User: What is the target, and where does the binder sit on it? I have these sequences.

Target: MYVVIRHFKVDPDMIDETAEVAKNKFLPDLVAIPGFKAYYQLHAGEDEIASVSVFADKAGADASERLARQCIEEHLPDVLLEPPVTIEGDVMIEEVAESFITRA

Starting binder: SEELKKIKKELKKEAKELNEKGKKELIENGKKPDYVDIDASLLKVKGKPTVFVDLFYDPEKSLSEDEVKLLEEKIEEIKEKFKKLLEEV

This is the structural model for those sequences.
């Protein structure tokens, strides 16, 4: 299992737009990537977005990075205040609550 | 602008050519070409067009440290070339 954490310093006025673009333009292609497991986008601060993406392996995570770059380039060209920061790696410890697994 | 669109097109072309060269070298060494990938984008940071060139590779299956270093050097050459072109726009 492989996780990608991305941090973006963004124009505060575009926070809601990042979520709209993610939902309508990014997620449809993201969830189709083989090995996709989960995606979370956080409003991490006034001018900060973070995301957590979970994949079966690194190949899926790398495909998601390419997709994210394309999406920003096409739909959010003016959003960034700083270069994006990425933290990623193989999952060493995984634990998921049983109630979370069975929710519908 | 038309000048930024032209620069972006040339950036993506050079990154694609480097990617194809890297994949060809993997095939010639009996490896799968999908163990390396190179992608370029032009994103605005504080309104300034900024070059990104990413190298994706499988460290266990495809590239040696020397091969990674060589590709990183060529990637930096591309980034510097297009950074200079963007300063003229």
């Amino acid at each position: 299992m492989y996780v990608v954490i991305r941090h973006f310093k963004v124009d505060p006025d575009m926070i809601d737009e990042t979520a709209e673009v993610a939902k309508n333009k990014f997620l449809p292609d993201l969830v189709a990537i083989p090995g996709f497991k989960a995606y979370y986008q956080l409003h991490a601060g006034e001018d900060e977005i973070a995301s957590v993406s979970v994949f079966a392996d690194k190949a899926g995570a790398d495909a998601s990075e390419r997709l994210a770059r394309q999406c920003i380039e096409e739909h959010l060209p003016d959003v960034l205040l700083e270069p994006p920061v990425t933290i990623e790696g193989d999952v060493m410890i995984e634990e998921v609550a049983e109630s979370f697994i069975t929710r519908a | 602008s038309e000048e930024l669109k032209k620069i972006k097109k040339e950036l993506k072309k050079e990154a694609k050519e480097l990617n194809e060269k890297g994949k060809k070298e993997l095939i010639e060494n009996g490896k799968k070409p999908d163990y390396v990938d190179i992608d370029a984008s032009l994103l605005k940071v504080k309104g300034k067009p900024t070059v990104f060139v990413d190298l994706f590779y499988d460290p266990e299956k495809s590239l040696s440290e020397d091969e990674v270093k060589l590709l990183e050097e060529k990637i930096e050459e591309i980034k510097e070339k297009f950074k200079k072109l963007l300063e003229e726009v």

Advisor: The target is an ABM domain-containing protein from an Armatimonadota bacterium. Its site combines a charged helical stretch, from K58 to E73, with a loop that includes the nonpolar L80, L81, P83 and P84. The 89-residue minibinder lays two strands across this surface, while its first helix reaches target E73. All structures here, and all gains, losses and neutral effects, are computed rather than measured. Each candidate is built on the best design so far, called the template.

User: How would K8R+V45A change the interaction with the target?

Advisor: It is predicted to weaken it. In the binder's first helix, R8 keeps lysine's contact with target E73 and adds a salt bridge. On the first strand, V45 rests against target L80, E82 and P83, but alanine no longer reaches P83. Binder F52 also loses that proline, although binder L43 gains target P84. Lost packing may outweigh the new bridge, but this pair alone cannot separate the effects.

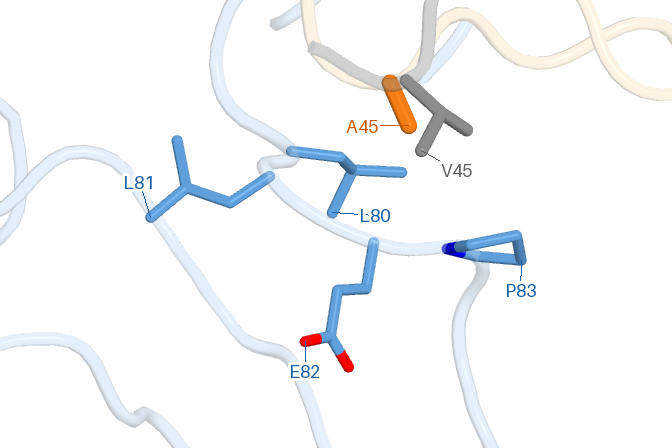
V45A beside target L80, L81, E82 and P83, with the old side chain gray, the new one orange and target residues blue. These views use one predicted model apiece and draw its polar contacts as dashes; the discussion ignores those that don't recur across predictions.

User: Which binds more tightly, V45L+F52Y or the template?

Advisor: The template, according to the predictions. Binder V45 and the second strand's F52 both meet target P83, with F52 also covering target R69 and P84. The candidate has no reliable bound arrangement. Enlarging both side chains may crowd this patch, though either replacement could be responsible.

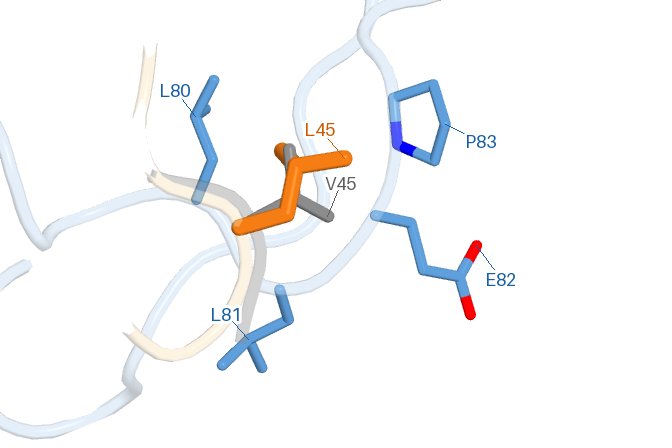
V45L with target L80, L81, E82 and P83.

User: Up, down or flat: how does L43E affect binding?

Advisor: Predicted binding goes far down. On the binder's first strand, L43 nestles against target I72, E73 and L80; with glutamate, the binder cannot be placed with confidence. A negative charge probably fares badly between nonpolar side chains and next to another acid.

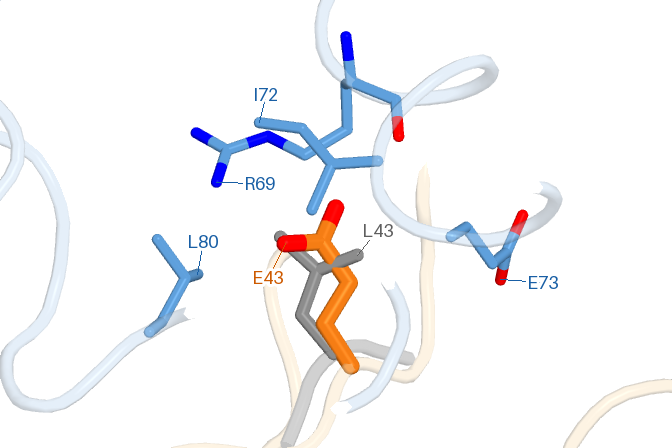
L43E with target R69, I72, E73 and L80.

User: Does binding go down after F56L?

Advisor: Yes, it is predicted to fall steeply. The ring of F56, on the binder's second strand, lies across target D62, E65 and R66. The leucine candidate yields no dependable complex. Charged side chains have carbon stems that can support packing, and a broad, flat ring may cover them better than a branched leucine.

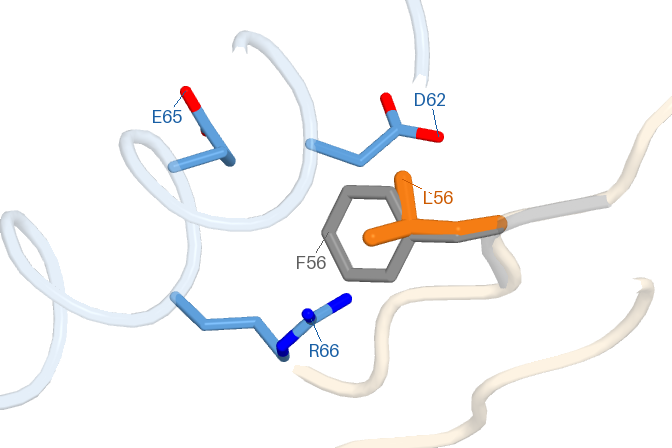
F56L laid onto the template's pose, with target D62, E65 and R66.

User: True or false: E3K would cost the binder some binding.

Advisor: False; predicted binding stays about the same. Position 3, early in the binder's first helix, makes no lasting target contact as either glutamate or lysine, which probably explains why reversing its charge matters little. The template keeps E3.

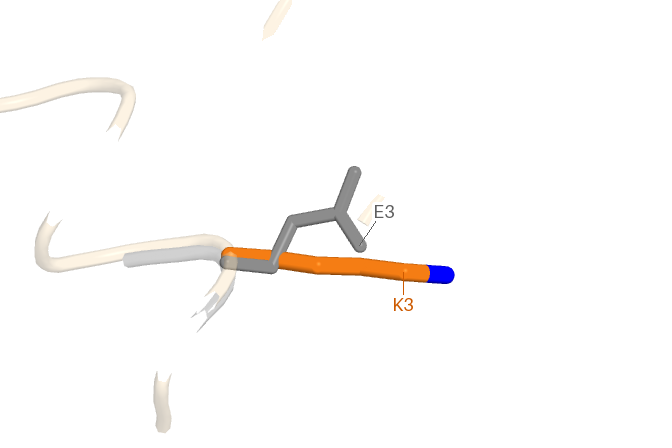
E3K, with no target residue near enough to draw.

User: What is the call on K46I: keep, cut or indifferent?

Advisor: Cut; modelled binding worsens. In this binder loop, lysine and isoleucine both form a backbone-to-backbone hydrogen bond with target L80 and lean on target L81. The unchanged contacts do not explain the loss.

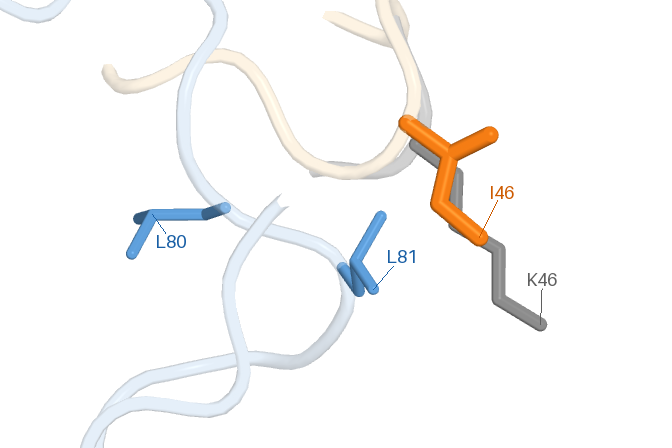
K46I with target L80 and L81.

User: What would S41P do to the interaction?

Advisor: It is expected to weaken it. S41, on the binder's first strand, only grazes target R69 and E73. Proline settles against target R69, as does binder D54, and binder K8 gains a salt bridge to target E73. However, binder F52 loses target P83, and binder Y57 loses its backbone hydrogen bond to target K58. Proline restricts the backbone and lacks an amide hydrogen, so it may distort the strand and shift distant contacts.

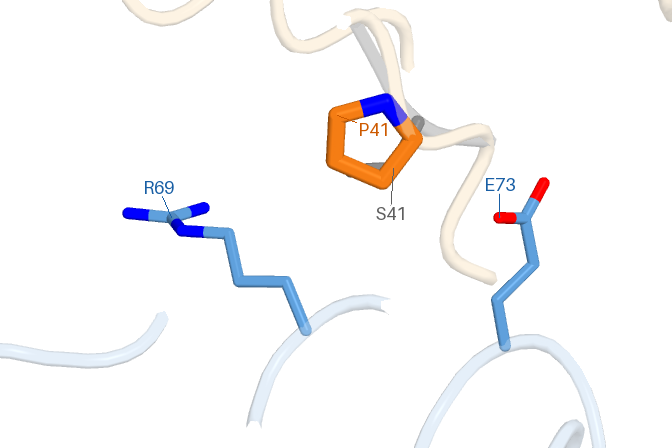
S41P with target R69 and E73.

User: Between F52I and the template, which holds the target more tightly?

Advisor: The template is predicted to. Isoleucine on the binder's second strand retains target R69 but gives up P83 and P84. Binder L42 also loses its backbone hydrogen bond to target E73, while binder K8 gains a salt bridge there. Aromatic rings often stack well on prolines, and isoleucine probably lacks the reach and flat face to substitute.

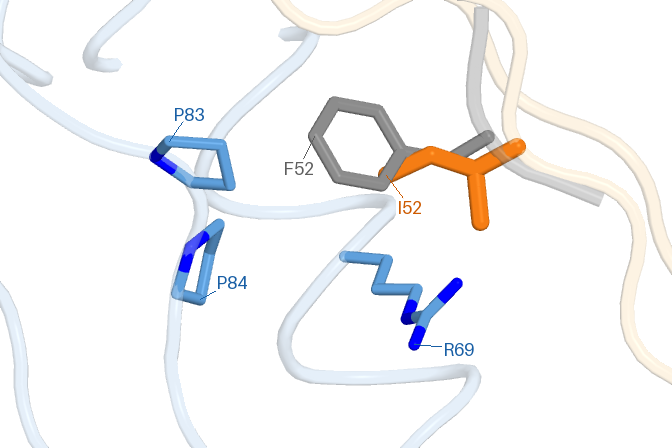
F52I with target R69, P83 and P84.

User: Is binding up, down or flat with K12E+F56L?

Advisor: Far down, by prediction. K12, in the binder's first helix, forms a salt bridge with target E73, and binder F56 covers target D62, E65 and R66. The candidate has no trustworthy placement. Glutamate might repel target E73, but F56L already causes a large loss alone, so the cost of K12E is unknown.

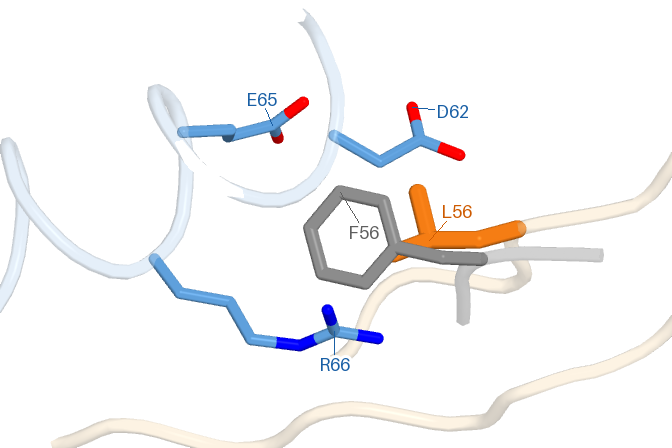
F56L in the paired candidate, with target D62, E65 and R66.

User: After L42V+L43E, does binding drop?

Advisor: Yes, the computed drop is large. On the binder's first strand, L42 bonds to target E73 through its backbone, while L43 contacts target I72, E73 and L80. No convincing complex emerges with the replacements. L43E is enough for such a loss, so this says little about valine.

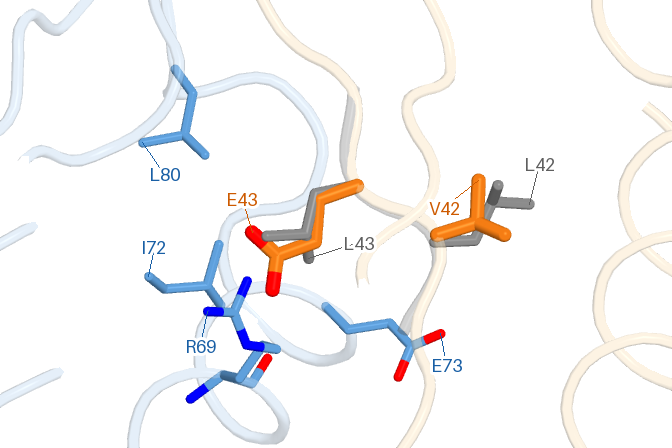
L42V+L43E with target R69, I72, E73 and L80.

User: True or false: L42F+Y57R would give up some binding.

Advisor: True, a loss is predicted. Binder F42 preserves the backbone hydrogen bond to target E73. On the second strand, Y57's backbone bond to target K58 disappears, and arginine merely brushes target K58 and D62. Binder F52 also loses target P83, while binder K8 gains a salt bridge to target E73. A looser strand end is plausible, but neither replacement is isolated.

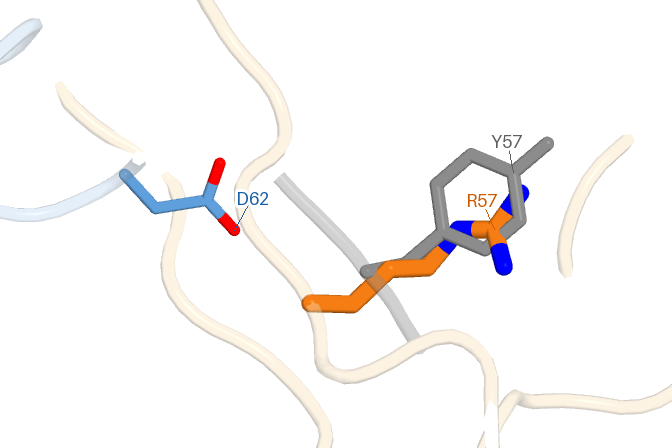
Y57R with target D62.

User: Keep, cut or indifferent for F56Y+E88K?

Advisor: Keep; predicted binding improves, and both replacements enter the template. Binder Y56 covers target D62, E65 and R66 just as phenylalanine does. Position 88, in the binder's second helix, has no stable target contact before or after. Tyrosine's hydroxyl may suit the polar surroundings, or lysine may improve the overall charge match with this acidic target. The contacts do not settle which matters.

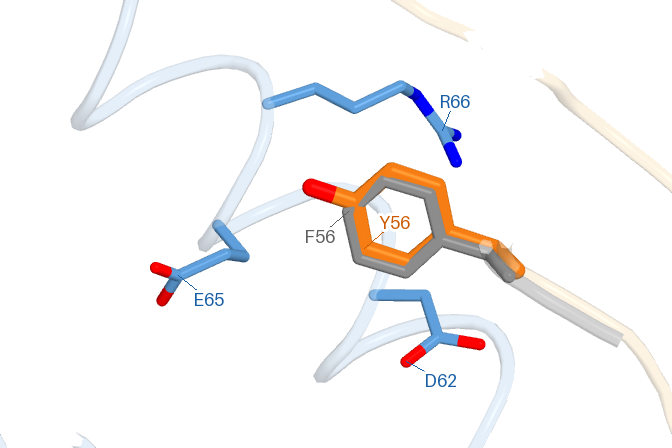
F56Y with target D62, E65 and R66.

User: How would D54N alter the interaction?

Advisor: It would weaken it, the predictions say. D54, on the binder's second strand, forms a salt bridge with target R69, whereas asparagine hardly meets it. Since the two side chains are similar in size, the missing negative charge is the likely cause.

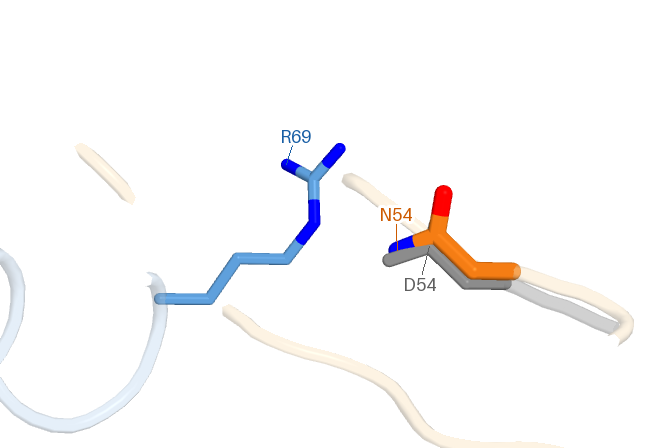
D54N with target R69.

User: Compare D37E with the template: which binds more tightly?

Advisor: D37E is predicted to, and it is carried forward. On the binder's first strand, aspartate both touches target R66 and forms a salt bridge with it. Glutamate keeps the packing without the bridge. Its extra length might allow a more comfortable fit, but the contacts alone do not account for the gain.

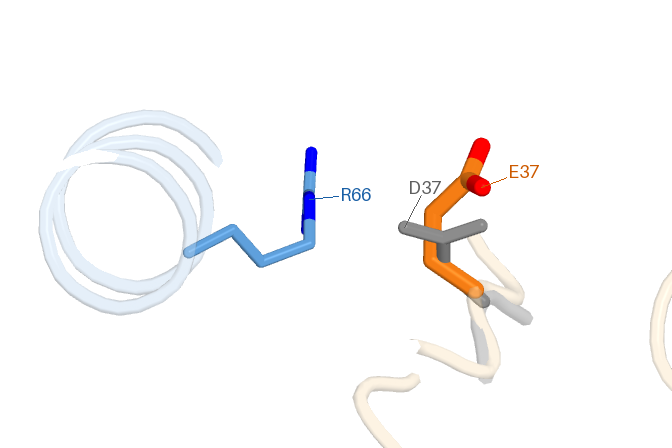
D37E with target R66.

User: Up, down or flat for K8R alone?

Advisor: Flat in the predictions, so the template keeps K8. This position in the binder's first helix trades packing against target E73 for a salt bridge with it, to no clear benefit. That points toward V45A as the cause of the K8R+V45A loss, although the template has since changed.

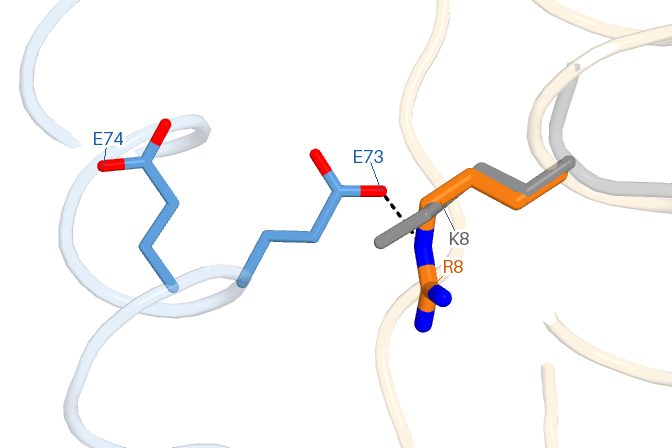
K8R with target E73 and E74.

User: Does L43F bring binding down?

Advisor: No, predicted binding goes up, and F43 joins the template. The ring keeps leucine's contacts with target I72, E73 and L80 and also reaches R69, P77 and P84. Along the same binder strand, S41 now rests on target E73, and K44 gains a backbone-to-backbone hydrogen bond with target P77 and packing against target D78. The larger nonpolar side chain seems to fill the space between the target's helix and loop more fully.

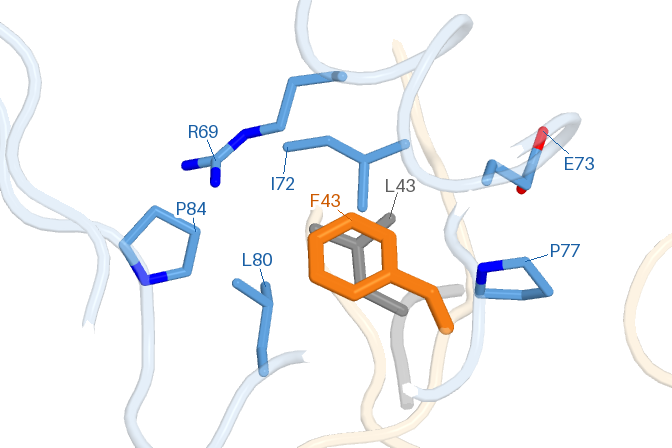
L43F with target R69, I72, E73, P77, L80 and P84.

User: True or false: S41R would cost some binding.

Advisor: True, and the expected cost is large. Binder S41 sits directly against target E73, and with arginine the binder's placement becomes uncertain. There may be too little room for so long a side chain, and nearby target R69 could repel its charge.

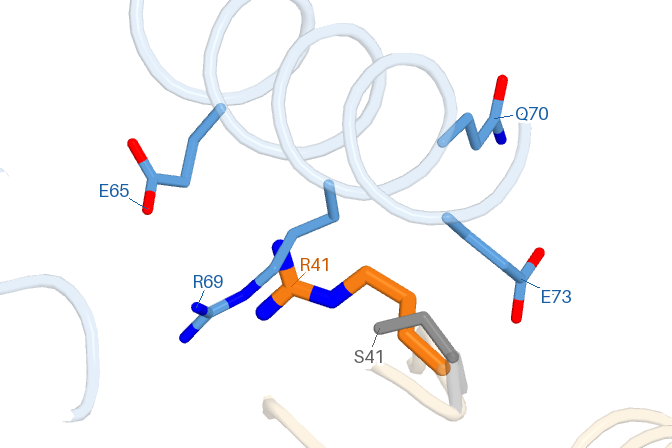
S41R laid onto the template's pose, with target E65, R69, Q70 and E73.

User: Give me a call on L42K+D54E: keep, cut or indifferent?

Advisor: Cut; computed binding is far worse. In the template, binder L42 makes a backbone hydrogen bond to target E73, and binder D54 pairs with target R69. The candidate gives no reliable complex to compare. Glutamate keeps the charge but may misplace it, and lysine may unsettle the first strand; either could contribute.

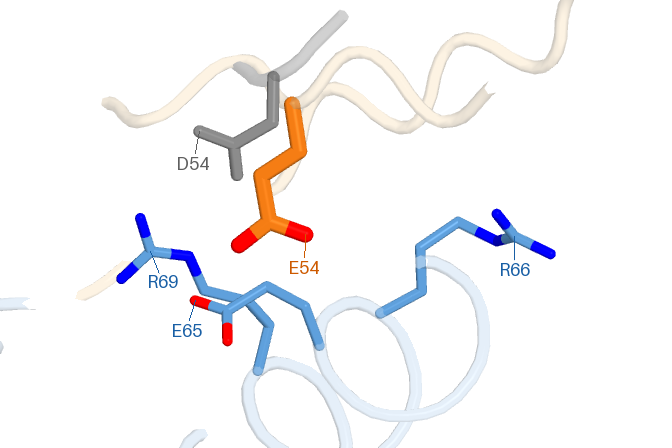
D54E laid onto the template's pose, with target E65, R66 and R69.

User: Which design comes out best overall?

Advisor: The one carrying D37E+L43F+F56Y+E88K. It is predicted to bind far better than the start, and its interface is modelled with confidence. There, binder loop residues Y35 and P59 also touch target K58, and Y35 forms hydrogen bonds with target D62 and the backbone of target A59.

Final binder: SEELKKIKKELKKEAKELNEKGKKELIENGKKPDYVEIDASLFKVKGKPTVFVDLYYDPEKSLSEDEVKLLEEKIEEIKEKFKKLLEKV

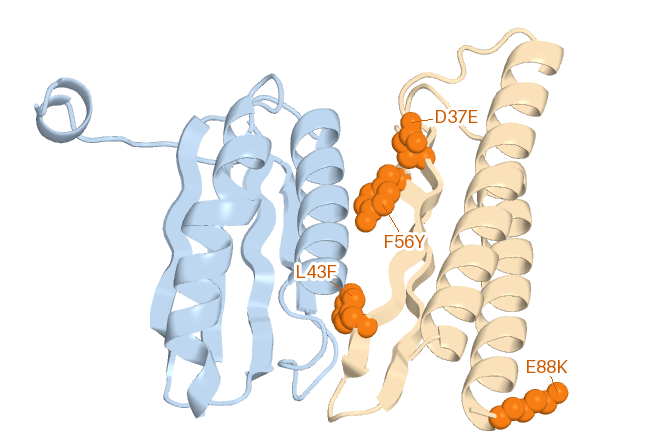
The whole final complex, with the target pale blue, the binder pale orange and side chains that differ from the start as orange spheres.

User: What does this target want from a binder?

Advisor: The predictions favor two strands presenting aromatic rings. Binder position 43 does best with phenylalanine between the target's helix and loop, F52 suits target R69 and the nearby prolines, and position 56 prefers a ring over target D62, E65 and R66. Tyrosine serves there, though its benefit cannot be separated from E88K.

Around those rings, they favor binder aspartate at 54 opposite target R69, glutamate at 37 against target R66, a small serine at 41, lysine at 46 and probably valine at 45. Backbone hydrogen bonds from binder positions 42, 44, 46 and 57 also line the interface, so backbone shape looks worth preserving.

They disfavor an acid at binder position 43, branched aliphatic side chains at 52 or 56, proline or arginine at 41, isoleucine at 46 and loss of the charge at 54. An added salt bridge is no guarantee of better predicted binding, even on this charged surface.